# Mutations in an antibody Fv modelled against a DUF2442 protein

The target was a DUF2442 domain-containing protein from Chloroflexota.

Target sequence: MLLAVVAVEVIGRYRVRLTFNDGVIKEIDFSKHWNKLFGPIFQPLRDPAFFAQVMLPRDSETIEWPNGADLAAEFLYEIGEPIPDPQQTMVAA

Starting Fv, numbered sequentially along each chain: VH: EVQLLESGGGLEQPGGSLRLSCVVSGFTVSDYNMNWVRQAPGKGLEWVAIIKAGTGRTYHADSVKGRFTISRDDSKNTLFLQMNNLRAEDTAVYYCTTLMYISPGTYFLFWGQGTLVTVSS VL: DIVMTQSPLSLPVSPGEPASISCRSTQSLLSNGLNRLDWYLQKPGQSPQLLIYLASNRASGVPDRFSGSGSGTYFTLKISRVEAEDFGVYYCVQSLYRRRTFGQGTKLEIK

A model of the two together, with the target as the first chain:
């Protein structure tokens, strides 16, 4: 199964929550990753109003912004922080 | 100075193939969303395909899906359109063009001069 | 796809006269307070060039005799006094979706 984003939610300034097709949920603070986004296509993301317009197009496996900027689902998965799982903190207890 | 120079047009038979090229100068082709837009003789403009900056994801108009493939060669700063299984209705001038963000919107700002594709028996 | 319909398809005018071109869309182009409708001019033998963006904003270098208006599904481009360099084909284009669609074009031509 190829990795895909199936949901996106803006959760704060430069912050998104992504649900992937494997059921994993990750959060990203893009303010910590500007240096990984090369080229002029990504510069408008620094405008918070523009950033908040991120969407998941019907025919796409990843998020994109209105100017057509997008990022690979695999990249988003890699830089994303998992949502804490209370079950994991109870392992071996 | 920005220049977009299309080439590779010509006469072809139905069912044939052509590969269009667009040599880009003045910016790096992989930094921007690059597009093909076509114009049939005496008709209006029709969007054909886009290749996105970054991942290089592609989208094609339904009228060409499965037959045409947009691509780029970053080492040559060149955009391509591979056109297979050509039909008479594909006869058009083909333009390469760039979608550019100028706050607060996006537009086709840079265009080539076009290359003519003619498909006839 | 969003279908864009222009009227008229041919508009003969004499230099110095006003001109008006309309554009309709099958869906509202209003998104987040912005009308995602642009106008392009293609002069004879040339590539299209941006004229008006987001319904009413003139692109850089476009004379103030050009004005755009409208909202939602209906838009108008007006030229207050047509000049010789204004003849050509005018296209409206929706930019609400990444898959842009164009109107059929309106040919502005010498009467």
């Amino acid at each position: 199964m190829l990795l895909a984003v199936v949901a996106v939610e803006v959760i704060g300034r430069y912050r998104v929550r992504l649900t992937f097709n494997d059921g994993v949920i990750k959060e990203i603070d893009f303010s910590k990753h500007w240096n990984k986004l090369f080229g002029p296509i990504f510069q408008p993301l620094r405008d918070p109003a523009f950033f908040a317009q991120v969407m998941l197009p019907r025919d796409s496996e990843t998020i994109e912004w209105p100017n057509g900027a997008d990022l690979a689902a695999e990249f988003l998965y890699e830089i994303g922080e998992p949502i804490p799982d209370p079950q994991q903190t109870m392992v071996a207890a | 100075e920005v220049q977009l120079l299309e080439s590779g047009g010509g006469l072809e038979q139905p069912g044939g193939s052509l590969r269009l090229s667009c040599v880009v100068s003045g910016f790096t082709v992989s930094d921007y969303n690059m597009n093909w837009v076509r114009q049939a003789p005496g008709k209006g403009l029709e969007w054909v395909a886009i290749i996105k900056a970054g991942t290089g994801r592609t989208y094609h108009a339904d009228s060409v899906k499965g037959r045409f493939t947009i691509s780029r060669d970053d080492s040559k700063n060149t955009l391509f359109l591979q056109m297979n299984n050509l039909r008479a209705e594909d006869t058009a001038v083909y333009y390469c063009t760039t979608l550019m963000y100028i706050s607060p919107g996006t537009y086709f700002l840079f265009w080539g001069q076009g290359t003519l594709v003619t498909v006839s028996s | 796809d969003i279908v864009m319909t222009q009227s008229p398809l041919s508009l003969p005018v004499s230099p110095g006269e006003p001109a008006s071109i309309s554009c309709r869309s099958t869906q509202s182009l209003l998104s987040n307070g912005l009308n995602r409708l642009d106008w392009y001019l293609q002069k004879p033998g040339q590539s299209p060039q941006l004229l008006i963006y987001l319904a009413s904003n003139r692109a850089s270098g476009v004379p103030d005799r050009f004005s755009g208006s409208g909202s939602g599904t209906y838009f108008t481009l007006k030229i207050s006094r047509v000049e010789a360099e204004d003849f050509g084909v005018y296209y409206c284009v929706q930019s609400l979706y990444r898959r842009r669609t164009f109107g059929q074009g309106t040919k502005l031509e010498i009467k």

All structures and binding effects were computed rather than measured.

(1) Heavy D31G altered a CDR-H1 aspartate that packed against target Pro40. The variant was predicted to keep about the same affinity, and the starting design remained the baseline. Gly31 only grazed target Ile41, while heavy Tyr59 gained a contact with target Glu61. The Pro40 contact was apparently minor or readily offset.

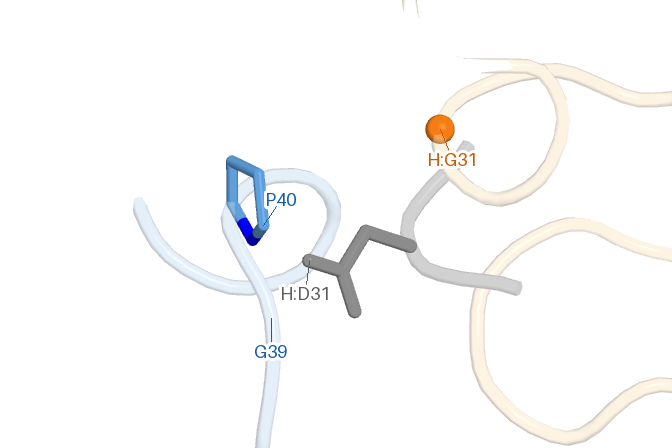
Heavy D31G near target Gly39 and Pro40, with the old side chain in gray, the new residue in orange and the target in blue. The close-ups each come from a single predicted structure, whose polar contacts are dashed; the text counts only contacts that most of the models share.

(2) Heavy Y32V replaced the neighboring tyrosine, which also lay against target Pro40. With Y32V installed, the Fv was predicted to be a superior binder, and it became the baseline. Val32 made no persistent target contact. Heavy Thr55 and Tyr59 gained contacts with target Phe42, Glu61 and Asp70, while heavy Asn33 and Lys52 lost polar interactions. Removing the ring may have let CDR-H2 settle more favorably.

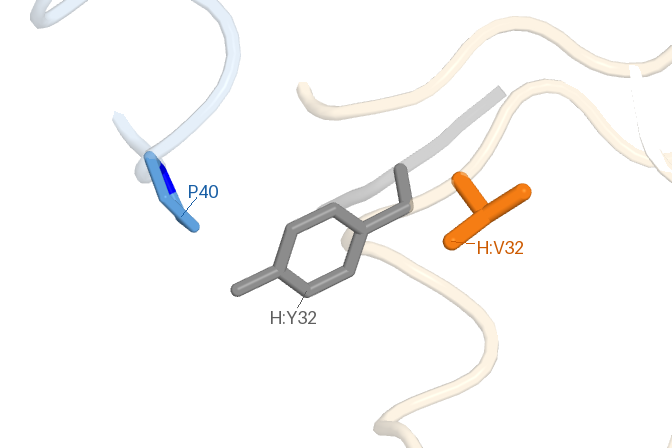
Heavy Y32V beside target Pro40.

(3) Light L96D changed a CDR-L3 leucine that only brushed target Arg58. Once it was introduced, the modelled interaction strengthened, and the mutation was carried forward. Asp96 packed against Arg58 and formed a salt bridge with it. This charge pairing probably outweighed the loss of a hydrogen bond from heavy Asn33 to the target Asn67 backbone.

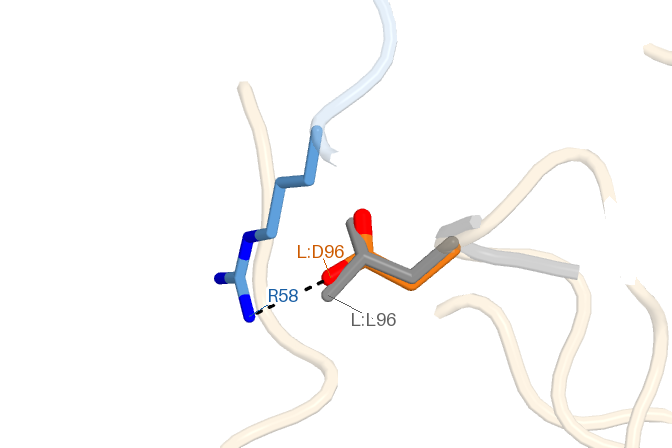
Light L96D beside target Arg58.

(4) Light S31Y/R98S combined two mutations. Ser31 in CDR-L1 had no stable target contact, whereas Arg98 in CDR-L3 hydrogen-bonded to target Asp59 and Ser60 and formed a salt bridge with target Glu61. Predicted engagement of the target waned sharply, and the pair was discarded. Tyr31 reached target Met55 and the Leu56 backbone, while Ser98 exchanged the arginine's contacts for a hydrogen bond to target Glu64. Releasing the Asp59 region may have been costly, but neither mutation was tested alone.

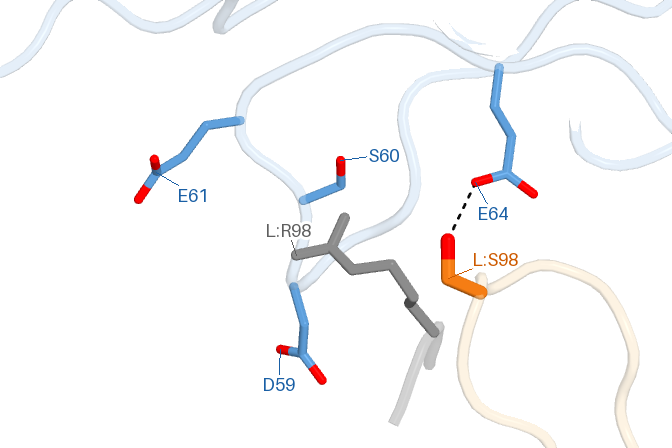
Light R98S with target Asp59, Ser60, Glu61 and Glu64.

(5) Light Y97D replaced a CDR-L3 tyrosine packed against target Arg58 and Asp59. Computed affinity fell far below that of the baseline, which was retained. The pose shifted, leaving Asp97 in marginal contact with target Pro57 and Arg58. A short carboxylate probably could not replace the ring's broad surface and may have been repelled by Asp59.

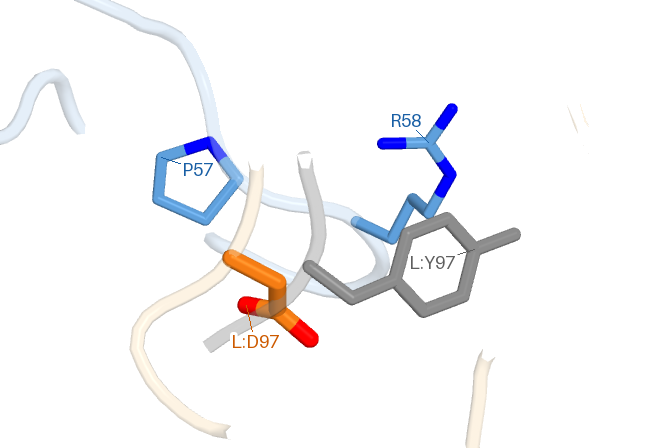
Light Y97D near target Pro57 and Arg58, with the earlier binder superimposed on the new pose.

(6) Heavy I102F was paired with light S31Y. Neither Ile102 in CDR-H3 nor Ser31 had a lasting target contact. Predicted affinity after these mutations was greatly reduced, and neither was kept. Phe102 remained out of contact, while Tyr31 again packed on target Met55 and hydrogen-bonded to the Leu56 backbone. These added contacts did not explain the decline.

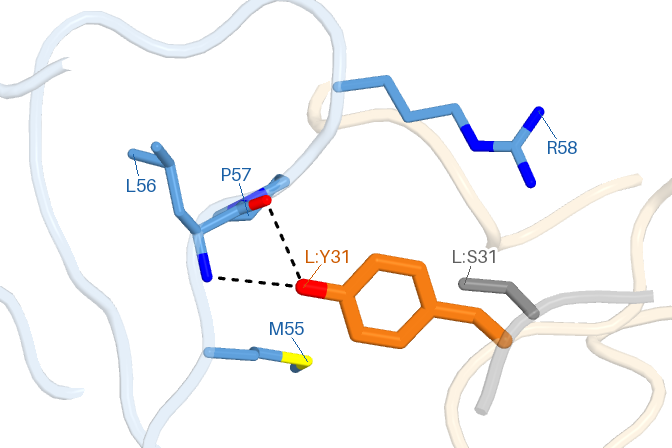
Light S31Y with target Met55, Leu56, Pro57 and Arg58.

(7) Heavy I102F was tested alone, again replacing an isoleucine without steady target contact. The variant lost predicted affinity and was set aside. Phe102 did not engage the target, so the effect was presumably indirect, perhaps through CDR-H3 conformation. The loss was smaller than in variant 6, suggesting that light S31Y had added a penalty there.

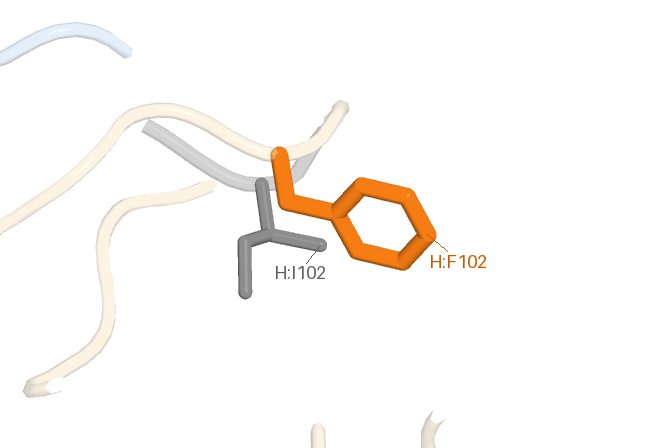
Heavy I102F, with no target residue close enough to be drawn.

(8) Light D96Y replaced the aspartate that formed a salt bridge with target Arg58. With Tyr96 installed, the Fv was modelled as an inferior binder, so Asp96 stayed. The tyrosine packed against Arg58 and hydrogen-bonded to it, but light Arg99 lost its salt bridge to target Asp59. A neutral hydrogen bond seemed a poor substitute for complementary charge.

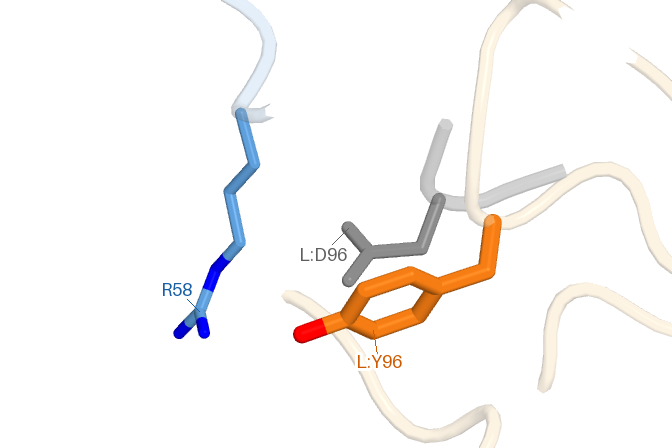
Light D96Y beside target Arg58.

(9) Heavy T106S was combined with light R98I. Thr106 in CDR-H3 had packed on target Asn67, and Arg98 had engaged target Asp59, Ser60 and Glu61. Once both were introduced, the predicted interaction strengthened, giving a new baseline. Ser106 hydrogen-bonded to the target Pro66 backbone. Ile98 gave up the salt bridge but packed on target Pro57 and Ser60 and, unlike Ser98, preserved the backbone hydrogen bond to Asp59. Heavy Asn33, heavy Tyr59 and light Arg99 also gained hydrogen bonds. Close fit may have mattered more than charge at position 98, although the two contributions were not separated.

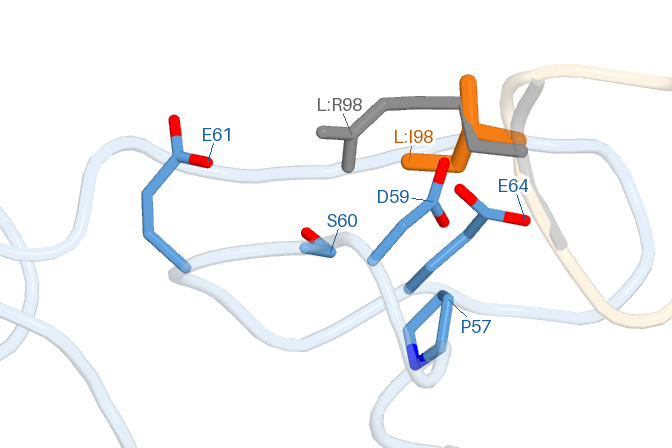
Light R98I with target Pro57, Asp59, Ser60, Glu61 and Glu64.

(10) Light D96Y was applied to this baseline, where Asp96 still paired with target Arg58. Computed engagement waned markedly, and the variant was dropped. No reliable binding pose emerged, so contacts could not be assigned. The result was consistent with variant 8 in favoring a negative charge here.

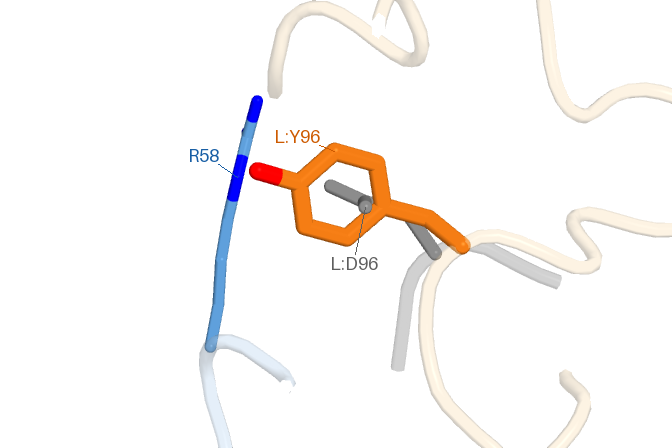
Light D96Y near target Arg58, with the variant superimposed on the earlier design's pose.

(11) Heavy Y101R changed a CDR-H3 tyrosine packed against target Phe50, Pro66 and Asn67. Predicted affinity decreased steeply relative to the baseline, and Tyr101 was kept. Arg101 touched Phe50 and Pro66 but not Asn67, and heavy Asn33 lost its hydrogen bond to Asn67. This largely nonpolar patch probably suited an aromatic ring better than an unpaired charge.

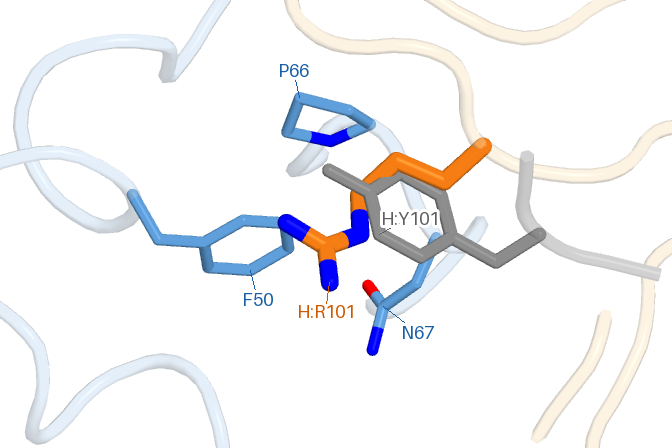
Heavy Y101R with target Phe50, Pro66 and Asn67.

(12) Light R99K altered a CDR-L3 arginine that held target Asp59 through hydrogen bonds and a salt bridge. Modelled affinity was much reduced, leaving the baseline unchanged. Of these interactions, Lys99 retained only the hydrogen bond from its own backbone. Positive charge alone appeared insufficient, perhaps because lysine lacks the reach and multiple donors of arginine's guanidinium group.

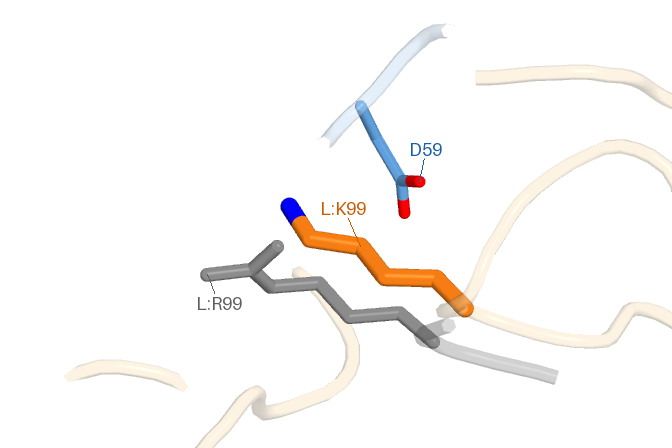
Light R99K beside target Asp59.

(13) Light R99L placed a nonpolar side chain at the same Asp59-binding position. The variant was predicted to lose considerable affinity and was not adopted. Leu99 likewise kept only the backbone hydrogen bond, and light Leu30 lost its bond to target Arg58. Together with variant 12, this pointed to a specific need for arginine.

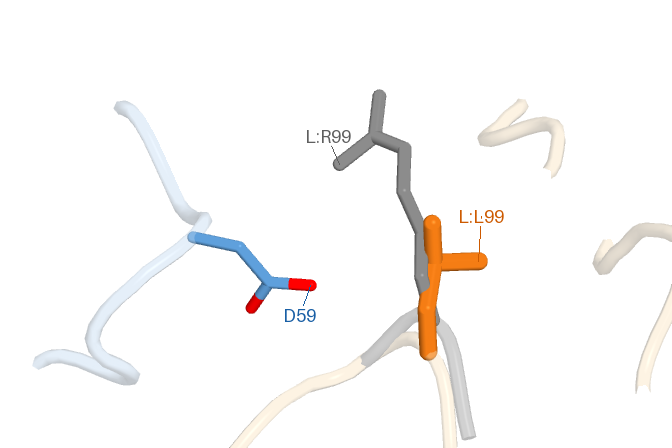
Light R99L beside target Asp59.

(14) Light L30I/I98P changed two residues that hydrogen-bonded through their backbones, Leu30 in CDR-L1 to target Arg58 and Ile98 to target Asp59. Ile98 also packed on target Pro57 and Ser60. With both installed, the Fv was predicted to be a far inferior binder, and the baseline stood. Ile30 and Pro98 only skimmed target Arg58 and Glu64, respectively, and light Arg99 lost its bonds to Asp59. Proline lacks a backbone NH and may have distorted CDR-L3, although L30I could also have contributed.

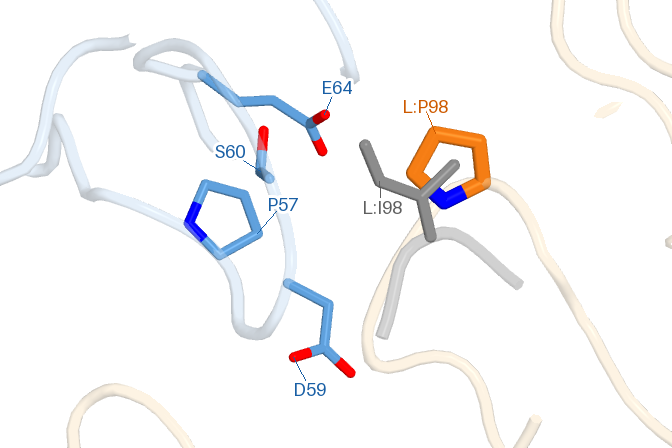
Light I98P with target Pro57, Asp59, Ser60 and Glu64.

(15) Heavy T55R replaced a CDR-H2 threonine that hydrogen-bonded to target Asp70 and packed on target Leu71. Once it was introduced, the computed interaction weakened substantially, and Thr55 was retained. Arg55 formed a salt bridge with Asp70 and touched target Ala72, but heavy Asp31, Asn33 and Lys52 lost contacts with target Pro40, Asn67 and Gly68. The long side chain may have crowded a site where heavy Arg57 already paired with Asp70.

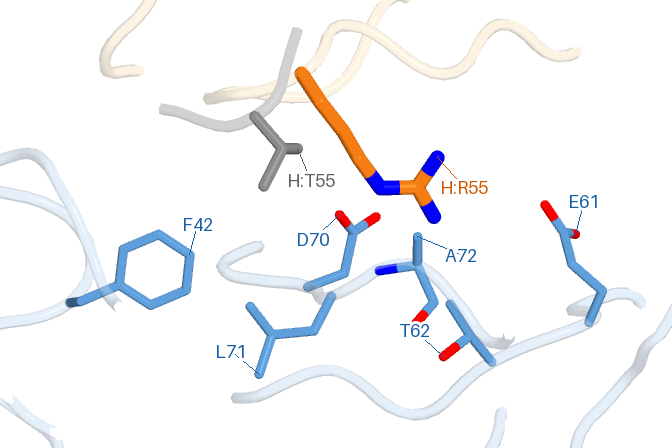
Heavy T55R with target Phe42, Glu61, Thr62, Asp70, Leu71 and Ala72.

The best design was variant 9, carrying heavy Y32V/T106S and light L96D/R98I. It had a confidently modelled interface and was predicted to bind far better than the starting Fv.

Final sequence: VH: EVQLLESGGGLEQPGGSLRLSCVVSGFTVSDVNMNWVRQAPGKGLEWVAIIKAGTGRTYHADSVKGRFTISRDDSKNTLFLQMNNLRAEDTAVYYCTTLMYISPGSYFLFWGQGTLVTVSS VL: DIVMTQSPLSLPVSPGEPASISCRSTQSLLSNGLNRLDWYLQKPGQSPQLLIYLASNRASGVPDRFSGSGSGTYFTLKISRVEAEDFGVYYCVQSDYIRRTFGQGTKLEIK

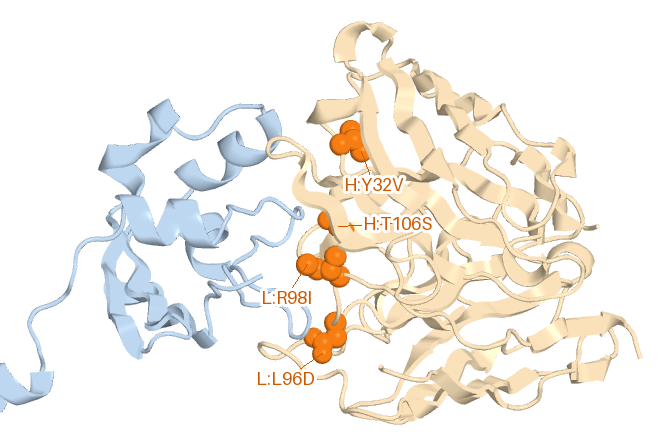
The final complex, with the target in pale blue, the Fv in pale orange and the mutated side chains as orange spheres.

The predictions favored a close grip by CDR-L3 on the target loop from Pro57 to Ser60. This meant aspartate at light 96 opposite target Arg58, tyrosine at light 97 for packing, and arginine at light 99 opposite target Asp59. At light 98, they favored preserving the backbone hydrogen bond, as isoleucine did.

On the heavy chain, they favored aromatic Tyr101 against target Phe50 and Pro66, compact Thr55 beside target Asp70, valine over tyrosine at position 32, and possibly serine at 106. Heavy Lys52 and Arg57 paired with target Glu61, Glu64 and Asp70 in the final model but were never varied. Aromatic rings at heavy 102 and light 96, and probably at light 31, were disfavored, as were charged replacements for heavy Tyr101 and light Tyr97 and a new salt bridge that came at the expense of surrounding contacts.